Client: A tyrosine on one of the target's helices touches several parts of this nanobody, so I want to start there. The target is a DUF3263 domain-containing protein from Williamsia, and both chains are numbered sequentially as shown.

Target sequence: MYASTRIQQHIARWTPDRYDTAMIEFALQWQYFGGGDAAEIFETFGLPERHYFQRLLGWMSADGVPGVDDDARCRITEVCHRRLAA
Starting nanobody: QVQLVESGGGVVQTGDSLMLSCTVSGHTSNINSMGWFRQTPRKQREFVAAIKVEFDTLIYGNSVKGRFTVSRDNAKNMVYLRMNSLKPEDTAVYFCAVNLRVGVSMLRPENYNYWGQGTQVTVSS

Predicted complex (target, then binder):
């Protein structure tokens, strides 16, 4: 019996960046379509759209976001500004 | 493995209140959301309510918004559904469920990894 199965699964499944990674992946998926519906963002991440785009903009303002090239970074940044201005 | 056990179902009258409880045990460290669904014999499972663990965000189905409240007790690994102003249309088997996946809709039953056995709620006119 895996005496530590519960503990090992707990440790192996927790990572501080998995939620952030999912939000960035969502942003990449919707970058050409206005950034995604407010309803879908709330249903998926539990965030009002303003909070989601504020977090996303914060990451796009930093140097070197893994998986995001310069073109995508610029495009996502523009989407964030649009959604936050509305 | 996560195990879920519902309790608190029963027969009540229109307008009554009822509280369902769900005990969540096992490997609970990666739970992303905890929710309630309900089902009648001829229909697909309907989303009722959920809690997004990361932000404690509460989400409700349109048919129950304003009448039902979902909550949890982290220390006891319990999830609750308080149902007020019950109607005959609320008659169903209610299921507690947990979702371990990030980046998927909390409203869809296919995104939930573990399910309780269900508890019957019957609302008489």

Consultant: That tyrosine is target Tyr19. In the starting design it meets binder Lys52, Glu54 and Phe55 from CDR2 and Val102 from CDR3. Nearby, the target offers Arg18, the acidic Glu43, and Phe45 leading into the Gly46-Leu47 loop. Every structure and every verdict here is computed, and no laboratory measurement stands behind them.

Client: Take Glu54 in CDR2 first. What does the Glu54Met mutant do?

Consultant: The modelled interface is essentially unchanged, so the current lead remains the starting design. Met54 still contacts target Tyr19, as Glu54 does. Binder Ile59 and Met106 gain contact with target Glu43, but Asn30 loses its backbone hydrogen bond to Arg18 and Phe55 loses Arg55. My inference is that these shifts roughly cancel, since an uncharged, flexible side chain can also lie against a tyrosine.

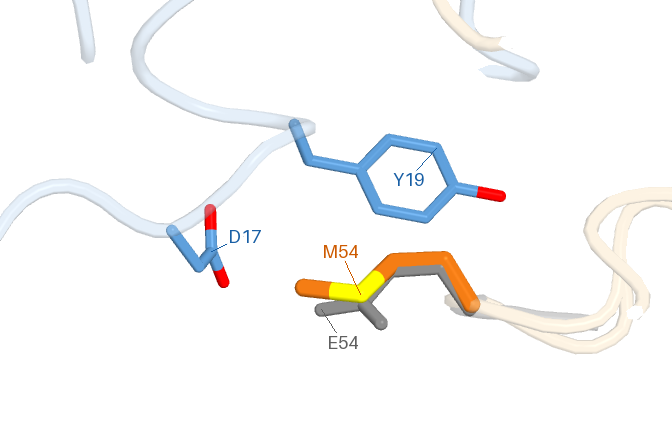
Glu54Met, with the old side chain gray, the new one orange and target residues Asp17 and Tyr19 blue. Each close-up shows one of several predicted models, with close polar atoms joined by dashes; some don't hold up in repeat predictions, and the text doesn't count them.

Client: Next, Lys52Asn/Thr57Ser/Met106Pro, with two substitutions in CDR2 and one in CDR3?

Consultant: The predicted effect is strongly negative, and the current lead stays. Before the change, Lys52 lies against target Tyr19, Phe45 and Gly46. Thr57 contacts Phe42 and Gly46 and its side chain hydrogen-bonds to the Gly46 backbone, while Met106 pairs backbone to backbone with Glu43. The mutant has no dependable modelled placement, so its new contacts are unknown. Proline lacks the backbone N–H of other residues, which may hurt at position 106, but the mutant doesn't isolate that.

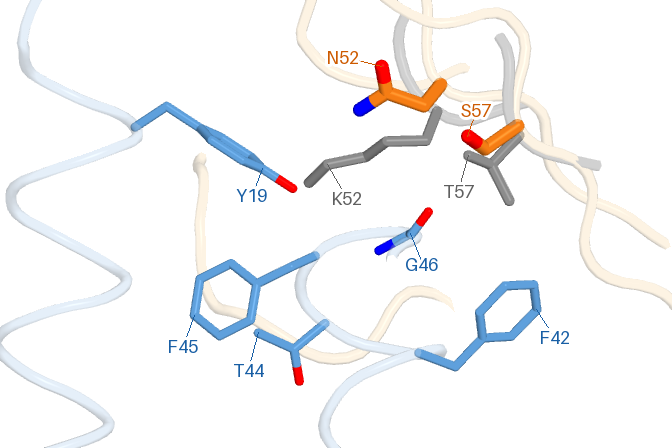
Lys52Asn and Thr57Ser laid onto the earlier design's pose, near target Tyr19, Phe42, Thr44, Phe45 and Gly46.

Client: What about Phe55Trp/Ser105Asn, one substitution in CDR2 and one in CDR3?

Consultant: The modelled interface improves, and both substitutions carry forward into the current lead. Trp55 keeps Phe55's contacts with target Leu47 and Arg55, though not the one with Tyr19. Ser105 makes only marginal contact with Glu43 and Thr44, whereas Asn105 hydrogen-bonds to Glu40 and Glu43. Binder Arg108 also gains a salt bridge with Glu40. The polar amide plausibly suits this acidic patch, but the two substitutions arrive together and can't be credited separately.

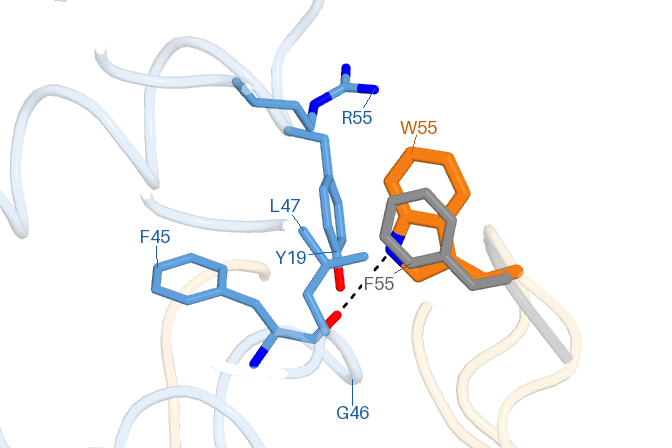
Phe55Trp beside target Tyr19, Phe45, Gly46, Leu47 and Arg55.

Client: And Gly103Leu/Val104Tyr/Asn105Arg, all in CDR3?

Consultant: This mutant is expected to reduce affinity greatly, so the current lead is unchanged. Gly103 and Val104 touch the target only lightly, around Ala22, Glu43, Thr44 and Phe45, while Asn105 holds its hydrogen bonds to Glu40 and Glu43. No trustworthy pose shows what replaces them. By charge alone, arginine should suit those glutamates. Extra bulk at 103 and 104 is a possible problem, but no single substitution can be blamed.

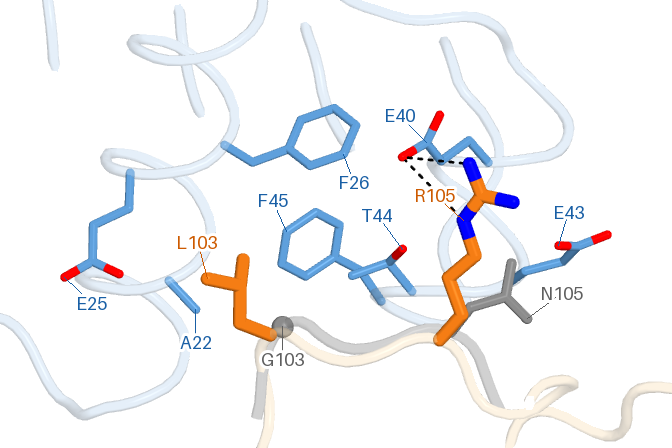
Gly103Leu and Asn105Arg near target Ala22, Glu40, Glu43, Thr44 and Phe45.

Client: How does Asn32Val/Lys52Phe fare, with one change in CDR1 and one in CDR2?

Consultant: The modelled interface deteriorates sharply, and the current lead stands. Asn32 only grazes target Arg18 and Tyr19. Lys52 now contacts Phe45, and its side chain hydrogen-bonds to the Thr44 backbone. Phenylalanine can't make that bond through its side chain, which may contribute. The model gives no reliable position for either new residue, so the cause stays open.

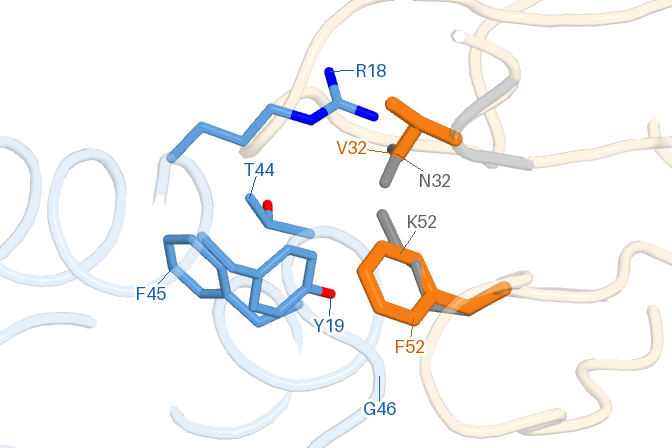
Asn32Val and Lys52Phe laid onto the earlier design's pose, near target Arg18, Tyr19, Thr44, Phe45 and Gly46.

Client: Returning to CDR3, what does Asn105Tyr/Met106Gln/Arg108Gln do?

Consultant: Its predicted effect is strongly negative, leaving the current lead in place. The residues being replaced all face acidic side chains: Asn105 hydrogen-bonds to target Glu40 and Glu43, Met106 pairs with Glu43 through its backbone, and Arg108 forms the salt bridge with Glu40. Glutamine is neutral, so losing the positive charge at 108 is a plausible part of the damage. The new contacts can't be read with confidence, and the three changes aren't separated.

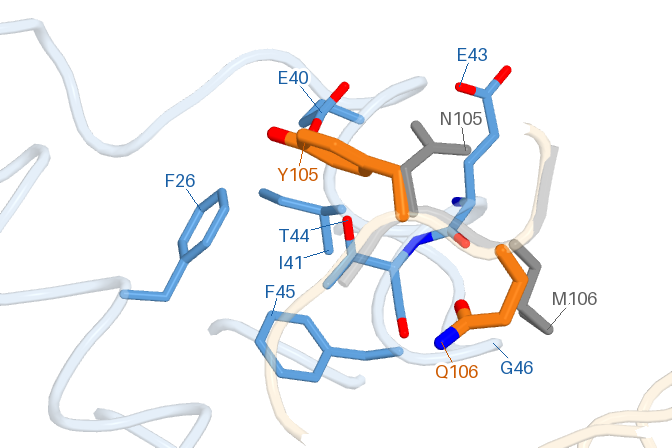
Asn105Tyr and Met106Gln laid onto the earlier design's pose, near target Glu40, Glu43, Thr44 and Phe45.

Client: Suppose Lys52Asn in CDR2 is made alone?

Consultant: The modelled interface improves, and Asn52 joins Trp55 and Asn105 in the current lead. Locally this looks like a loss: Lys52's contact with target Phe45 and its hydrogen bond to the Thr44 backbone give way to contact with Gly46. Elsewhere, however, binder Glu54 no longer sits close to target Asp17, which carries the same negative charge. Relief of that repulsion is a reasonable inference for the gain.

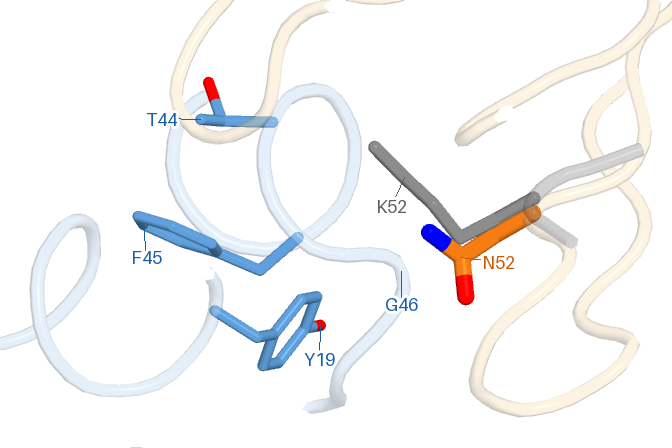
Lys52Asn near target Tyr19, Thr44, Phe45 and Gly46.

Client: Then Asn30Ser/Thr57Ile, in CDR1 and CDR2?

Consultant: A large loss of affinity is expected, and the current lead remains. Asn30 reaches target Arg18 through its backbone, a bond that serine could in principle also make. Thr57 is different: its side chain hydrogen-bonds to the Gly46 backbone, besides contacting Phe42 and Gly46. Isoleucine has no hydroxyl to replace that bond, which may be the weak point. With no clear pose and two changes together, that remains tentative.

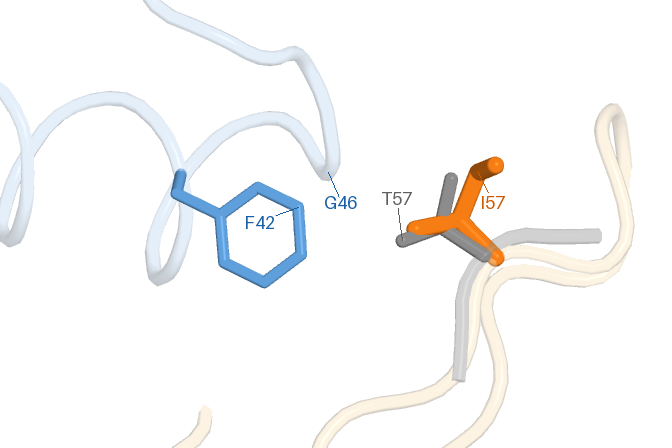
Thr57Ile laid onto the earlier design's pose, near target Phe42 and Gly46.

Client: What of Asn32Val/Asn52Phe/Trp55Phe, spanning CDR1 and CDR2?

Consultant: The modelled interface deteriorates badly, so nothing carries forward. In the current lead, Asn32 makes slight contact with target Arg18 and Tyr19, and Asn52 rests on Gly46. Trp55 contacts Tyr19, Leu47 and Arg55 and hydrogen-bonds to Tyr19. Phenylalanine is aromatic too, but its side chain can't hydrogen-bond in that way. That may matter, though the mutant's contacts are unresolved and its substitutions inseparable.

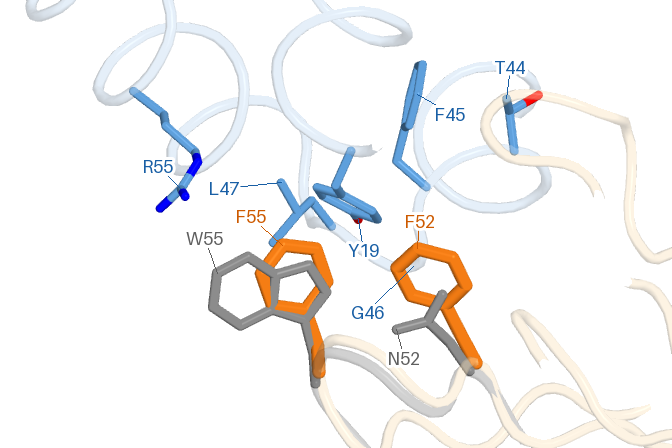
Asn52Phe and Trp55Phe laid onto the earlier design's pose, near target Tyr19, Phe45, Gly46, Leu47 and Arg55.

Client: And Asn32Leu/Glu54Asp/Gly103Glu, one substitution in each CDR?

Consultant: The predicted effect is again strongly negative, and the current lead holds. Asn32 and Gly103 make only light contact, the first with target Arg18 and Tyr19, the second with Ala22, Thr44 and Phe45. Glu54 lies on Tyr19. An added negative charge at 103 seems ill suited to a loop that faces Glu40 and Glu43. That is only one candidate, because the model settles on no clear arrangement.

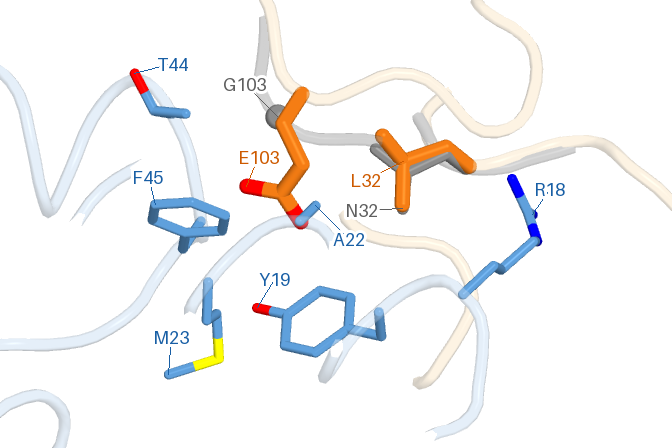
Asn32Leu and Gly103Glu laid onto the earlier design's pose, near target Arg18, Tyr19, Ala22, Thr44 and Phe45.

Client: Does Asn52Arg, a single substitution in CDR2, change the picture?

Consultant: It is expected to reduce affinity, by a plain rather than a large margin, and the current lead keeps Asn52. Arg52 trades the contact with target Gly46 for contacts with Tyr19 and Phe45, plus a side-chain hydrogen bond to the Phe45 backbone. Meanwhile, Trp55 loses Arg55 and Met106 loses Glu43. The likely lesson is that a long, charged residue can gain locally while costing contacts elsewhere.

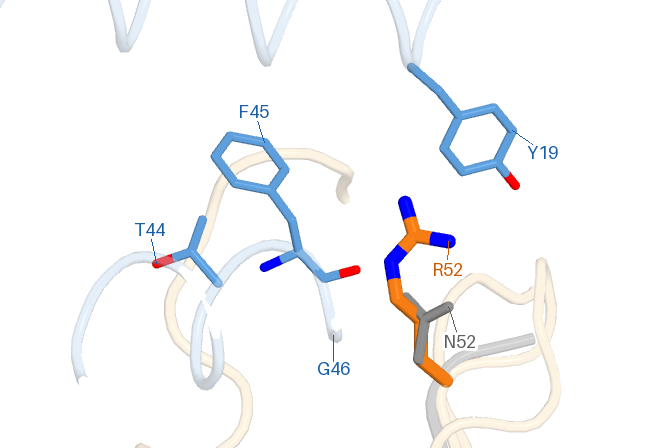
Asn52Arg near target Tyr19, Thr44, Phe45 and Gly46.

Client: Now Asn32Val/Asn52Phe/Thr57Ser, in CDR1 and CDR2?

Consultant: The modelled interface improves, and all three substitutions enter the current lead. Phe52 contacts target Tyr19, Phe45 and Gly46, where Asn52 reaches only Gly46. Val32 still just brushes Arg18 and Tyr19. Ser57 keeps threonine's contacts with Phe42 and Gly46 and its hydrogen bond to the Gly46 backbone, and Trp55 gains Gly46. Aromatic Phe52 plausibly suits Tyr19 and Phe45.

Still, the earlier Asn32Val/Lys52Phe mutant differs from this one only in having Thr57, and it is predicted to be poor. Serine therefore appears to matter alongside Val32 and Phe52, for reasons the contacts don't reveal.

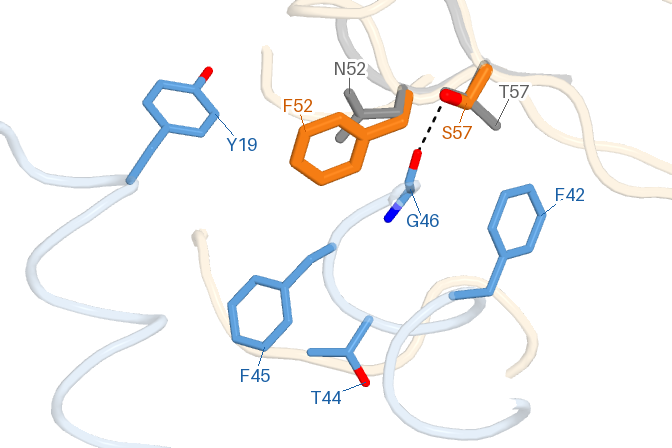
Asn52Phe and Thr57Ser near target Tyr19, Phe42, Thr44, Phe45 and Gly46.

Client: What does Asn30Asp/Val32Gln do in CDR1?

Consultant: The modelled interface deteriorates greatly, and the current lead stays. Asp30 ought to suit target Arg18 by charge, yet it makes only slight contact, and Asn30's backbone hydrogen bond is gone. Gln32 touches Arg18 weakly and no longer reaches Tyr19. Trp55 gains a hydrogen bond and contact with Tyr19, but Glu54 and Val102 both lose that residue. The attractive charge evidently doesn't compensate, though neither substitution is isolated.

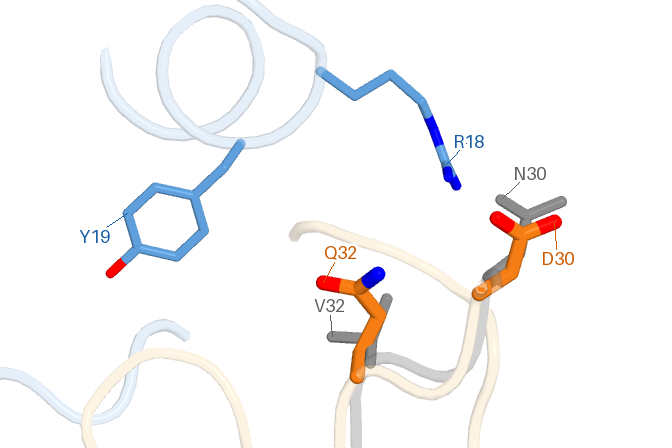
Asn30Asp and Val32Gln near target Arg18 and Tyr19.

Client: How about Val102Tyr/Asn105Thr in CDR3?

Consultant: A large drop in affinity is expected, so the current lead is kept. Val102 contacts target Arg18, Tyr19 and Ala22. Tyr102 instead meets Asp20, Ala22 and Phe45, with a hydrogen bond to Asp20. Thr105 barely reaches Glu43 and Thr44, losing asparagine's hydrogen bonds to Glu40 and Glu43. The backbone bonds from Asn30 and Leu100 to Arg18 also vanish. Tyrosine's greater size may disturb the fit, but this pair can't show which change matters more.

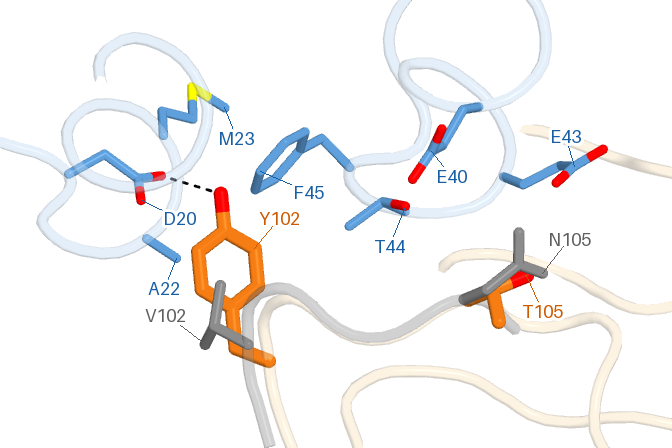
Val102Tyr and Asn105Thr near target Asp20, Ala22, Glu40, Glu43 and Phe45.

Client: And Trp55Met alone, in CDR2?

Consultant: The predicted effect is strongly negative, and Trp55 stays in the current lead. Methionine retains contact with target Gly46 and Leu47 but loses Arg55, along with tryptophan's side-chain hydrogen bond to the Phe45 backbone. Because this is a single substitution, the loss belongs to position 55. Methionine is neither aromatic nor able to replace that bond, a likely reason.

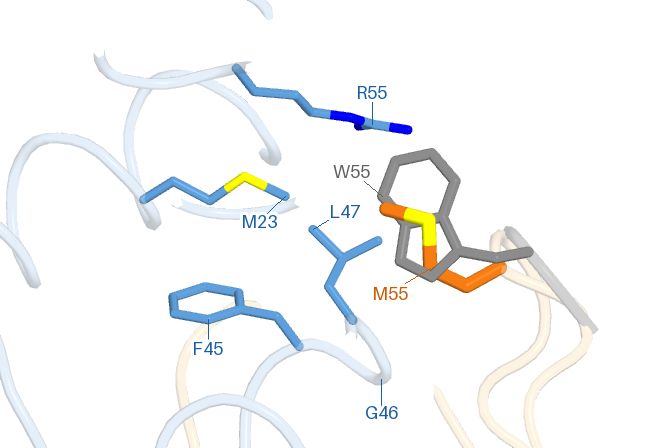
Trp55Met near target Phe45, Gly46, Leu47 and Arg55.

Client: Can Val102Tyr be judged by itself?

Consultant: Yes, and the modelled interface still deteriorates greatly, so the current lead retains Val102. Here Tyr102 lands on target Gly34, Arg82 and Arg83, away from valine's partners Arg18, Tyr19 and Ala22. The backbone bonds from Asn30 and Leu100 to Arg18 disappear as well. The larger side chain probably doesn't fit the original arrangement. This substitution alone is enough to spoil the prediction, whatever Asn105Thr adds.

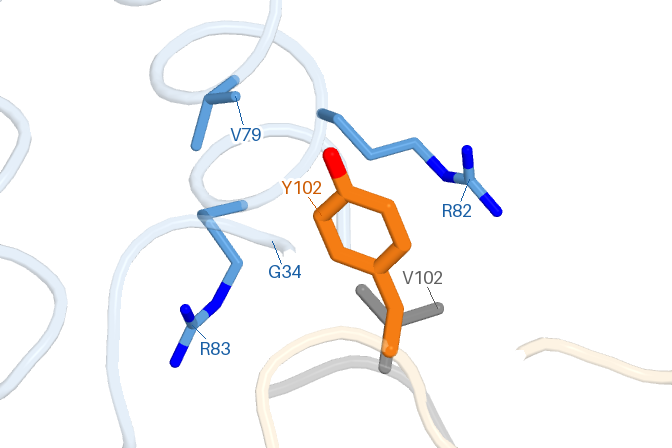
Val102Tyr, with the old binder laid onto the new pose, near target Gly34, Val79, Arg82 and Arg83.

Client: What about Trp55Ile/Val104Asn, in CDR2 and CDR3?

Consultant: This mutant is expected to reduce affinity greatly, leaving the current lead as it is. Trp55 contacts target Gly46, Leu47 and Arg55 and hydrogen-bonds to the Phe45 backbone. Val104 only skims Glu43 and Thr44. Isoleucine's side chain can't hydrogen-bond, which probably hurts. The new arrangement is uncertain, and the part played by Val104Asn is unknown.

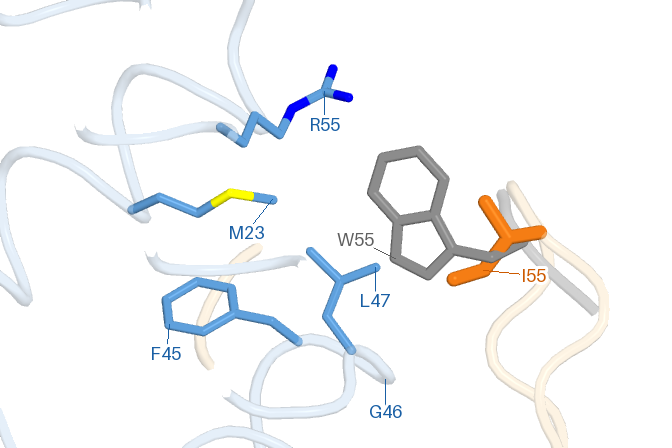
Trp55Ile laid onto the earlier design's pose, near target Phe45, Gly46, Leu47 and Arg55.

Client: And Ser57Tyr/Leu58Ser/Gly103Ala, across CDR2 and CDR3?

Consultant: The predicted effect is strongly negative, and the current lead is untouched. Ser57 contacts target Phe42 and Gly46 and hydrogen-bonds to the Gly46 backbone. Leu58 lightly touches Phe42, and Gly103 does the same with Ala22, Thr44 and Phe45. Tyrosine keeps a hydroxyl but is far bulkier than serine, so crowding is plausible. No confident arrangement confirms it or separates the three changes.

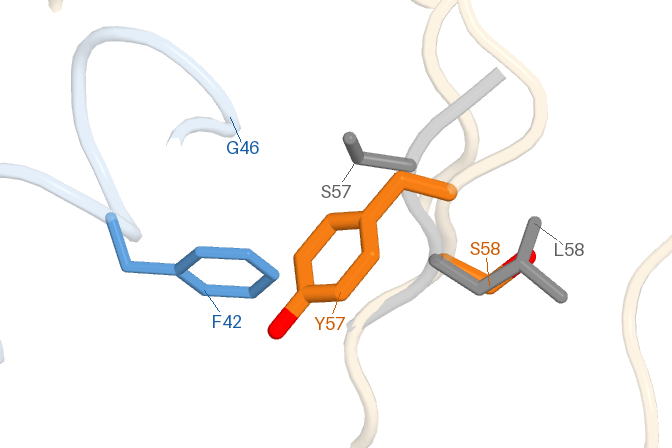
Ser57Tyr and Leu58Ser laid onto the earlier design's pose, near target Phe42 and Gly46.

Client: Which design is the overall best, then?

Consultant: It is the lead carrying Asn32Val/Lys52Phe/Phe55Trp/Thr57Ser/Ser105Asn relative to the start. Its modelled interface is far better than the starting design's, and its predicted pose is confident.

Overall best design: QVQLVESGGGVVQTGDSLMLSCTVSGHTSNIVSMGWFRQTPRKQREFVAAIFVEWDSLIYGNSVKGRFTVSRDNAKNMVYLRMNSLKPEDTAVYFCAVNLRVGVNMLRPENYNYWGQGTQVTVSS

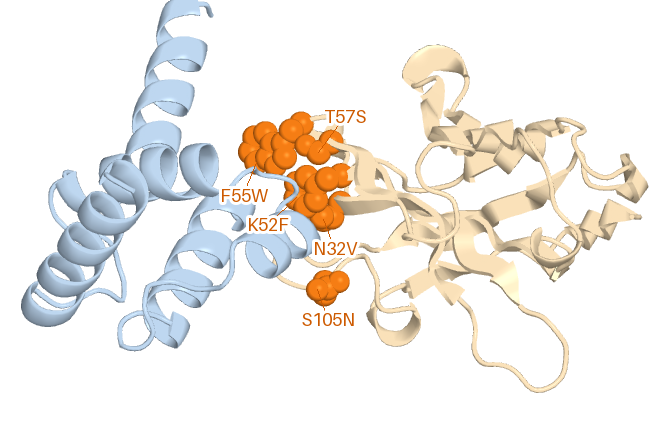
The whole final complex, with the target pale blue, the binder pale orange and the side chains that differ from the start as orange spheres.

Client: So what does this target want from a binder?

Consultant: The predictions favor a CDR2 that covers Tyr19 and the Phe45-Gly46-Leu47 stretch. Position 55 wants tryptophan: methionine alone is predicted to be much worse, and phenylalanine and isoleucine appear only in poor combinations. Position 52 does better with asparagine than with lysine or arginine, and phenylalanine works there when Ser57 and Val32 accompany it. Position 57 wants a small hydroxyl side chain that can bond to the Gly46 backbone. Isoleucine and tyrosine both occur in failing groups. At 54, glutamate and methionine look equivalent.

In CDR3, keep valine at 102 against Arg18, Tyr19 and Ala22, since tyrosine alone is predicted to be very damaging. Asparagine at 105 suits Glu40 and Glu43, while Met106 adds a backbone bond to Glu43. Their replacements fare poorly, but always in company, as do all changes at Gly103. The same doubt covers Asn30, whose backbone bonds to Arg18.

Above all, avoid judging a substitution by its local contacts or charge alone. Arg52 gains contacts and still comes out worse, while Asn52 gives up a hydrogen bond and comes out better.